A phenylalanine on one helix of the target, a TIGR02436 family protein from Prevotellaceae, lies beside the nonpolar face of another, and a 78-residue minibinder is modelled across both. Every structure and outcome here is computed, and none is measured.

Target sequence: MKELNDNVVVMKSMDFAVRCVRLAKYLRDTHHEYDLASQILCSGTSVGANVREALRGQSRADFRARMNISLREANESQYWLDLLSRVGLISEREYQSLFADCTELCKLLMAIVKSTAQNNVNGTPK

Starting binder: MSEEEIKDIAWYALIILLALEAVKNGQDVDEYLNSTDRETLLAEFKAFMEEQGYGEEDLETFQAIIAVAEEFIEELFQ

A model of the two together, with the target as the first chain:
């Protein structure tokens, strides 16, 4: 009850994480690509992991820091998706779908980070 | 629930709500704030918290969260 575990950013980041797990499995099983699979798996699942840590944090500064890490992982995931598409390991349709989900998360996480700077009472980081 | 926990929940929820509304409208947060007002944002906050399950069994806690969020919202528009 005292945690915001069912909000939209938690749900969207979990959905993206699940898709990255499936993508990593596809890359390993179909293309025998293990290195890039590991990269997208790590960054893609770290987005949601850091969102969860932010919501369990003990301070507003910790919340902002964790959301910023989550944003960096989402940006890194965009890079891996771009690379996978350019080397032909995922189709254009798969790329566009995953990239749209990741971009939506980047927008949400950026807006969250910016919102933490709106006033001194509302969580100017200390 | 402690007063500090209530303030944290109100603050986190307000921050997430602002982000969600801004993205929904194709705006950054500052643009969204300029396009809304205190009463509208507070109503959206109440609805958002209800969607999260607040207010179902502990009305006193819910009302305390709303009161704190109203204070934060007042400061956004000063």
């Amino acid at each position: 009850m005292k945690e915001l575990n069912d909000n939209v950013v938690v749900m969207k980041s979990m959905d993206f994480a699940v898709r990255c797990v499936r993508l990593a499995k596809y890359l390993r099983d179909t293309h025998h690509e293990y290195d890039l699979a590991s990269q997208i798996l790590c960054s893609g699942t770290s987005v949601g992991a850091n969102v969860r840590e932010a919501l369990r944090g003990q301070s507003r500064a910790d919340f902002r820091a964790r959301m910023n890490i989550s944003l960096r992982e989402a940006n890194e995931s965009q890079y891996w998706l771009d690379l996978l598409s350019r080397v032909g390991l995922i189709s254009e349709r798969e790329y566009q779908s995953l990239f749209a989900d990741c971009t939506e998360l980047c927008k949400l996480l950026m807006a969250i980070v910016k919102s933490t700077a709106q006033n001194n009472v509302n969580g100017t980081p200390k | 629930m402690s007063e500090e926990e209530i303030k944290d929940i109100a603050w986190y929820a307000l921050i997430i709500l602002l982000a969600l509304e801004a993205v929904k409208n194709g705006q950054d947060v500052d643009e969204y704030l300029n396009s809304t007002d205190r009463e509208t944002l507070l109503a959206e906050f109440k609805a958002f918290m209800e969607e999260q399950g607040y207010g179902e069994e502990d009305l006193e806690t819910f009302q305390a969260i709303i009161a704190v969020a109203e204070e934060f919202i007042e400061e956004l528009f000063q």

That phenylalanine is target F63, and W11, Y12 and I15 of the binder's first helix gather around it. Further along, binder A19, L20 and V23 cover target V8, K107, L108, A111 and I112. Each step mutates the reference, meaning the best binder so far.

Step 1 is A19L/Q52N. A19 sits against target A111 and I112, while Q52, in helix 3, hydrogen-bonds to the backbone of target N7. With this pair, the binder is expected to bind far less tightly. No reliable pose emerges. Leucine may crowd a close fit, or asparagine may fall short of the backbone.

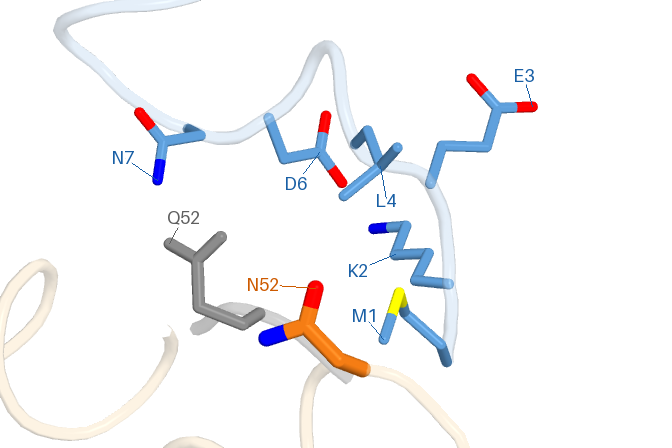
Q52N near target D6 and N7, with the old side chain gray, the new one orange and target residues blue. Throughout, dashed lines are the polar contacts of just the one model drawn; some don't hold up in repeat predictions, and the text doesn't count them.

Step 2, I15Y/Q52Y, changes Q52 again, along with the isoleucine nestled among target F63, I112, S115 and T116. Calculations indicate that the pair strongly disfavors complex formation. The binder's placement becomes uncertain, and either ring could be too bulky for its site.

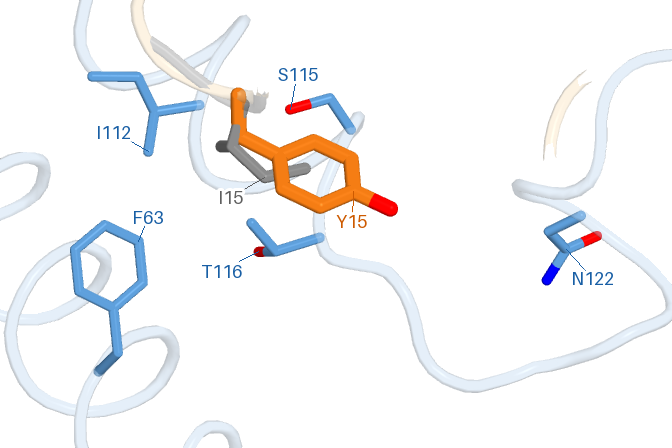
I15Y among target F63, I112, S115 and T116.

Step 3 makes A19Y alone, at the alanine facing target A111 and I112. Under this mutation, predicted affinity goes down. No dependable contacts can be read, but helices that meet across a methyl group probably leave no room for a ring.

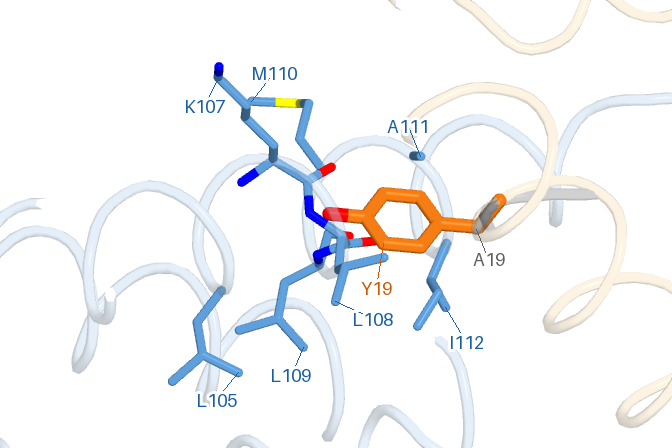
A19Y laid onto the earlier pose, by target L108, A111 and I112.

Step 4 is W11F/T36I. W11 lies against target R60, F63 and T116, whereas the loop residue T36 has no lasting contact. Set against the reference, the variant's predicted binding is judged far worse. It finds no clear pose. The smaller ring may fail to span the patch, though T36I could also contribute.

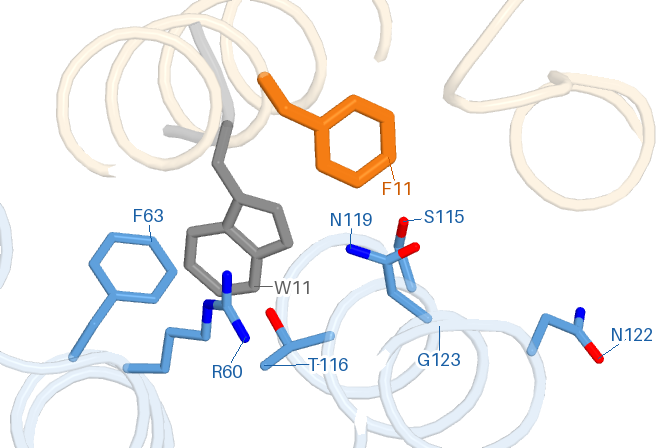
W11F beside target R60, F63 and T116.

Step 5, F72D, replaces a helix 4 phenylalanine that only grazes target R60. Versus the reference, it is predicted to bind far better, and it is carried forward. D72 also just grazes that arginine, while binder F48 gains contact with target N7. An acid may suit the positive surroundings, but no salt bridge appears, and the contacts hardly explain so large a gain.

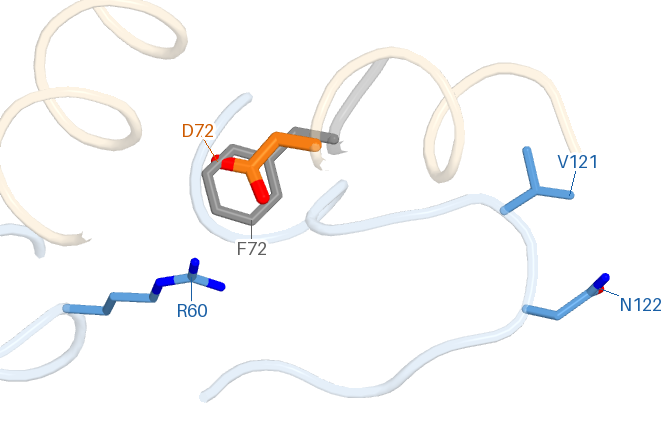
F72D near target R60.

Step 6, Y54R, alters a loop tyrosine resting on target K2. With arginine there, the binder is expected to bind much less tightly. The complex is poorly defined, perhaps because the new positive charge repels the lysine.

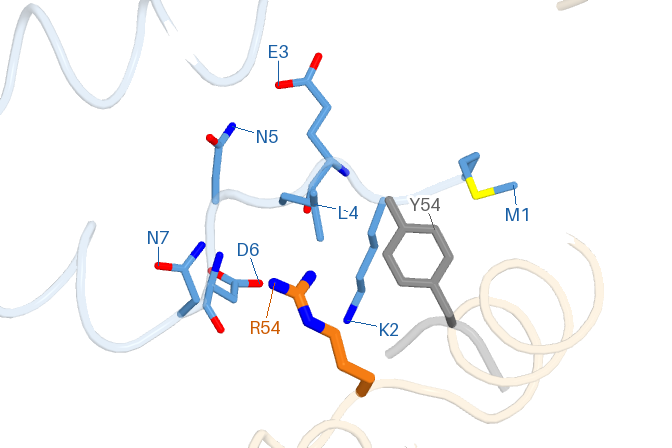
Y54R laid onto the earlier pose, near target K2.

Step 7 is W11E/Q52H. W11 covers target R60, F63 and T116, and Q52 now touches target D6 and N7, bonding to the former's backbone. Calculations indicate that these mutations strongly disfavor binding. No trustworthy pose remains. Losing tryptophan's broad nonpolar face is a plausible cause, but histidine's share cannot be separated.

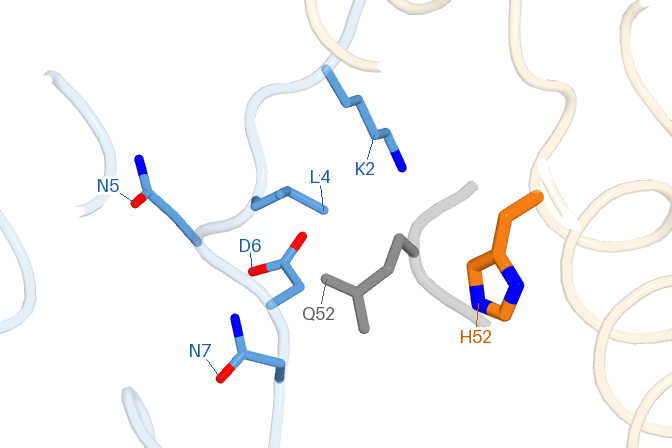
Q52H laid onto the earlier pose, by target D6 and N7.

Step 8, L20I, reshapes a helix 1 side chain that touches target V8. Predicted affinity goes up sharply, and L20I joins F72D in the reference. I20 reaches both target V8 and V9, so branching nearer the backbone may fit better. Elsewhere, binder Y12 gains target S59, and binder Q52 trades target N7 for L4 and a bond to the N5 backbone. Binder D30 loses its hydrogen bond to target Q118.

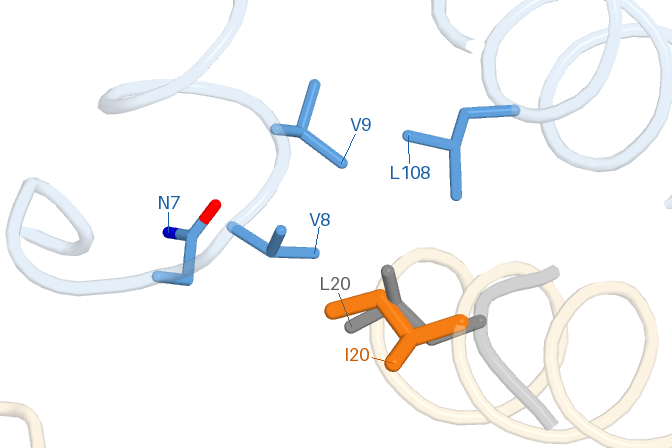
L20I with target V8, V9 and L108.

Step 9 makes L76M in helix 4, where leucine leans on target N120. The variant's computed binding is judged about equivalent, and the reference stands. Methionine merely brushes target V121 and N122, suggesting that this edge contributes little.

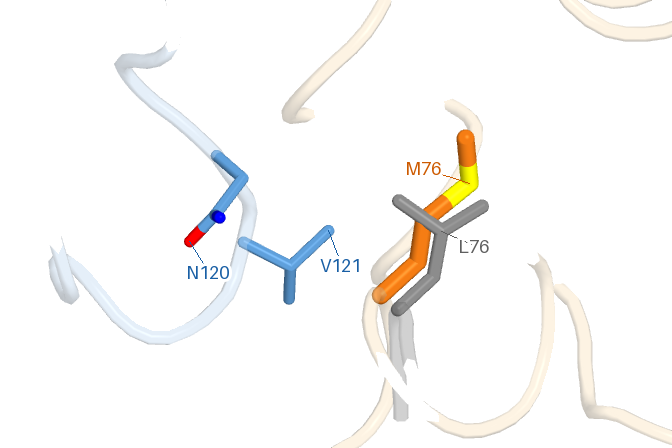
L76M near target N120 and V121.

Step 10 is I9E/D72E. I9, in helix 1, lightly touches target L4, and D72 currently has no steady partner. Versus the reference, the pair is modelled to bind far worse. E9 meets target M1 and E72 forms a salt bridge with target R60, but binder Y12, I20 and M49 lose target S59, V9 and L4, respectively. The lost packing, or a charge beside the target leucine, may outweigh the new ion pair.

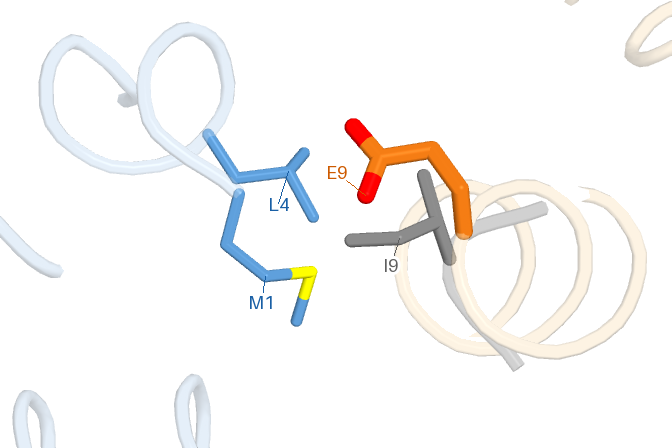
I9E beside target M1 and L4.

Step 11, E51S, shortens a helix 3 glutamate that skims target D6. With serine, the binder is expected to bind far less tightly. Its pose is unresolved, which so slight an original contact does not explain.

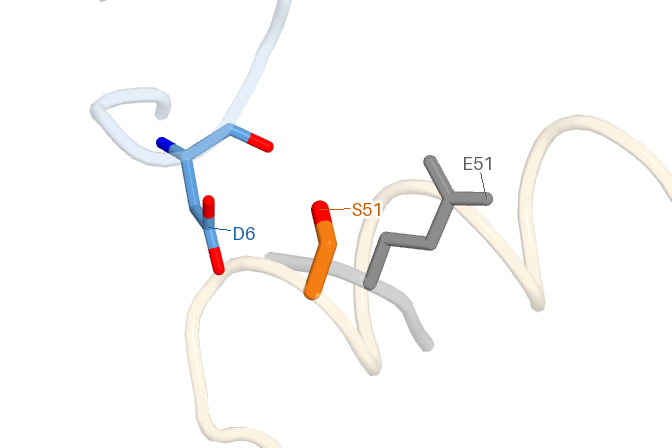
E51S laid onto the earlier pose, near target D6.

Step 12 is Y12R/Q78L. Y12 contacts target S59 and F63 and hydrogen-bonds to the target backbone at G57 and S59, while the terminal Q78 has no stable contact. Calculations indicate that the pair strongly disfavors complex formation. No convincing pose is found. Arginine may fit the tyrosine's site poorly, though an effect of Q78L cannot be excluded.

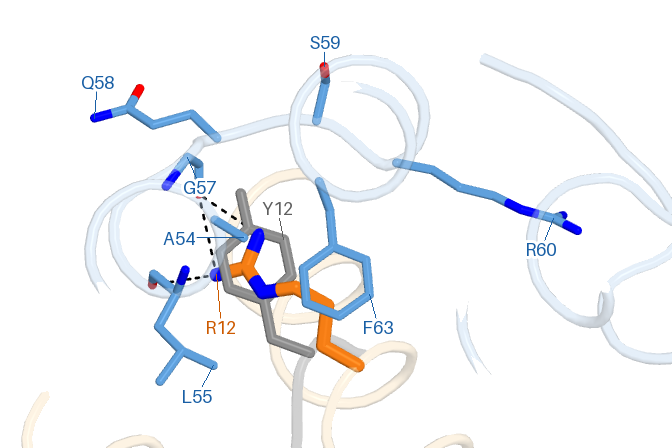
Y12R by target G57, S59 and F63.

Step 13, Y54F, removes the hydroxyl from a tyrosine that now both rests on target K2 and bonds to its backbone. Predicted affinity drops steeply. The ring keeps its contact, but the bond is gone and the binder shifts, its Y12, I16 and I20 losing target S59, F63 and V9, respectively. In this reference, the hydroxyl seems to help hold the pose.

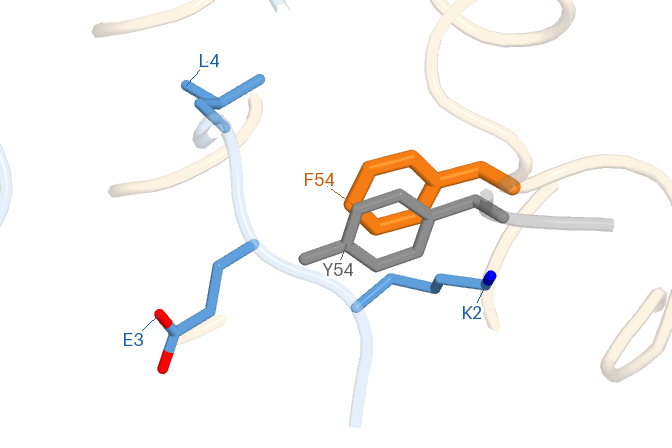
Y54F with target K2, E3 and L4.

Step 14, Y12K/E51S, revisits the tyrosine by target G57, S59 and F63 and the glutamate near target D6. The variant's predicted binding is judged better, and both mutations enter the reference. K12 lies against target F63 and bonds to the backbone of target L55 and G57, S51 still skims target D6, and binder D30 regains target Q118. Since E51S alone fared badly, lysine probably drives the gain, its hydrocarbon stem covering the ring while its amine reaches backbone carbonyls.

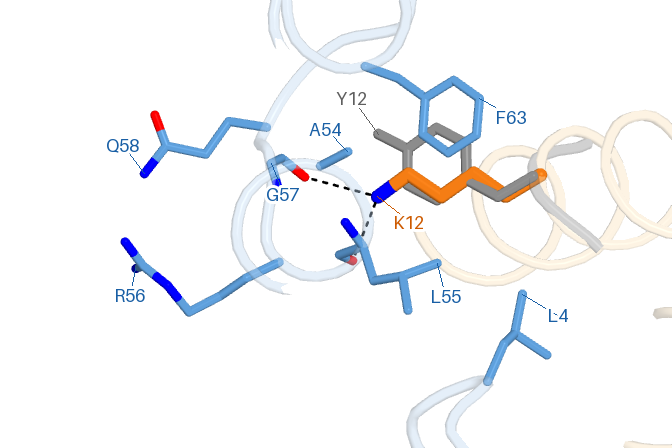
Y12K by target L55, G57 and F63.

Step 15, E50R, reverses a helix 3 charge that has no steady contact with the target. Versus the reference, it is predicted to bind far worse. The pose becomes uncertain, and direct contacts offer no explanation.

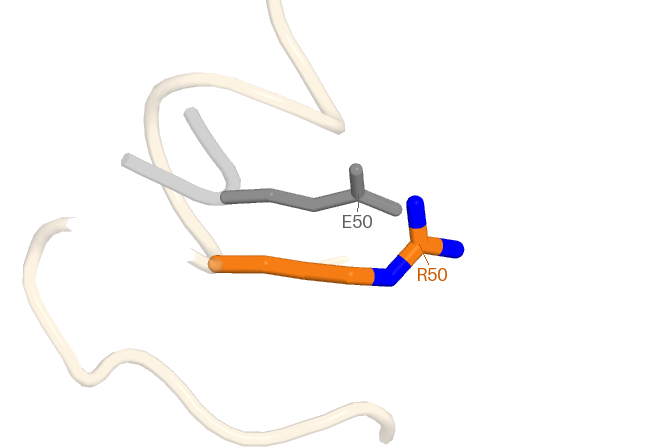
E50R laid onto the earlier pose, with no target residue close enough to draw.

Step 16, A13G, removes a helix 1 methyl group that meets target L4. With glycine, the binder is expected to bind about as tightly, and alanine stays. The contact fades to a light touch, so the methyl appears dispensable.

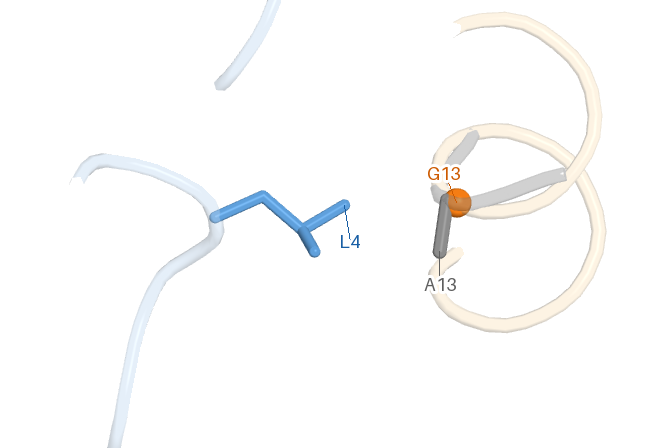
A13G beside target L4.

Step 17 combines Y54F/L76M, at the tyrosine bonded to target K2 and the leucine now grazing target Q118 and N119. Calculations indicate that the pair is roughly neutral, and it is not kept. F54 retains the packing without the bond, M76 brushes target N120, and binder Q52 gains a hydrogen bond to target N7. That bond, the newer reference or L76M might explain why losing the hydroxyl is tolerated here, unlike in step 13.

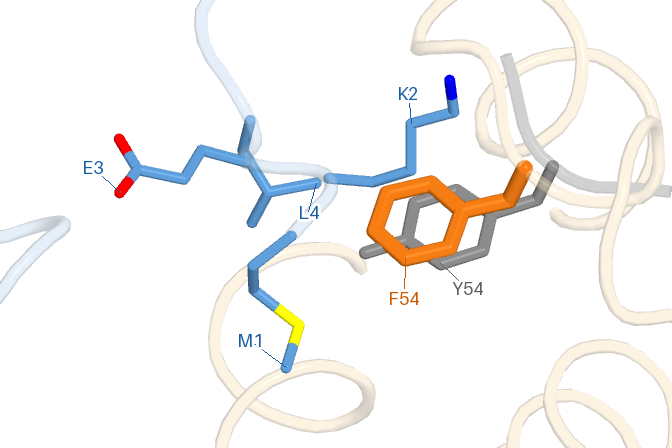
Y54F near target M1, K2 and L4.

Step 18 pairs A13G/L76M, changing the residues next to target L4 and target Q118 and N119. Predicted affinity holds about steady, and the reference is unchanged. G13 hardly reaches target L4, but binder I16 now contacts it and may compensate. M76 bonds to target V121 backbone to backbone, which needs no particular side chain.

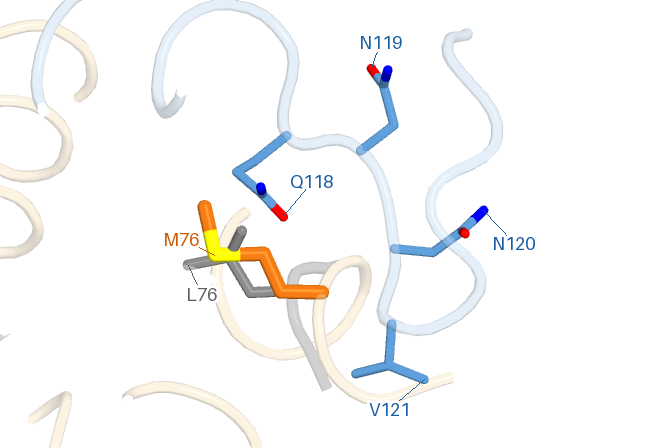
L76M by target Q118, N119, N120 and V121.

The best design is the step 14 variant, Y12K/L20I/E51S/F72D relative to the start. It is predicted to bind far better than the starting binder, with a confidently modelled interface.

Final binder: MSEEEIKDIAWKALIILLAIEAVKNGQDVDEYLNSTDRETLLAEFKAFMESQGYGEEDLETFQAIIAVAEEDIEELFQ

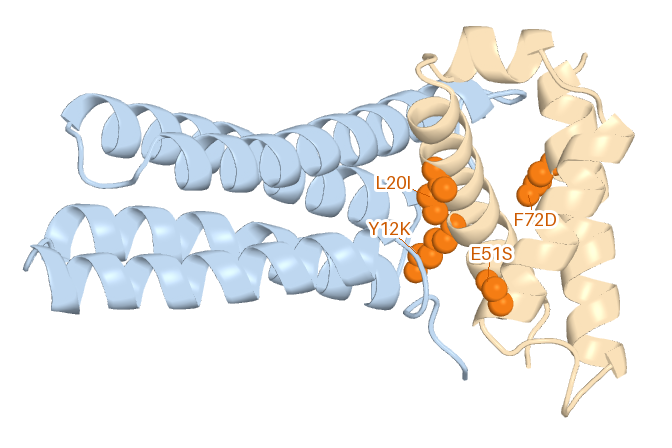
The final complex, target pale blue and binder pale orange, with side chains changed from the start as orange spheres.

The predictions favor a binder whose first helix carries the interface. They keep broad W11 and aliphatic I15 and I16 around target F63, small A19 against target A111 and I112, and V23 on target K107 and L108, although positions 11 and 15 are tested only in pairs and 16 and 23 not at all. They prefer isoleucine at binder position 20, by target V8, and, alongside S51, lysine at 12 to reach the target backbone. Aspartate is favored over phenylalanine at 72, despite scant contact.

Along the target's N-terminal loop, the favored design packs with I9, F48 and M49 and hydrogen-bonds to the backbone through Q52 and Y54, the tyrosine hydroxyl mattering in only one of the contexts tried. Glycine at 13 and methionine at 76 make little predicted difference. The predictions argue against bulk at 19, arginine at 50 or 54, serine at 51 on its own, and giving up packing for a salt bridge.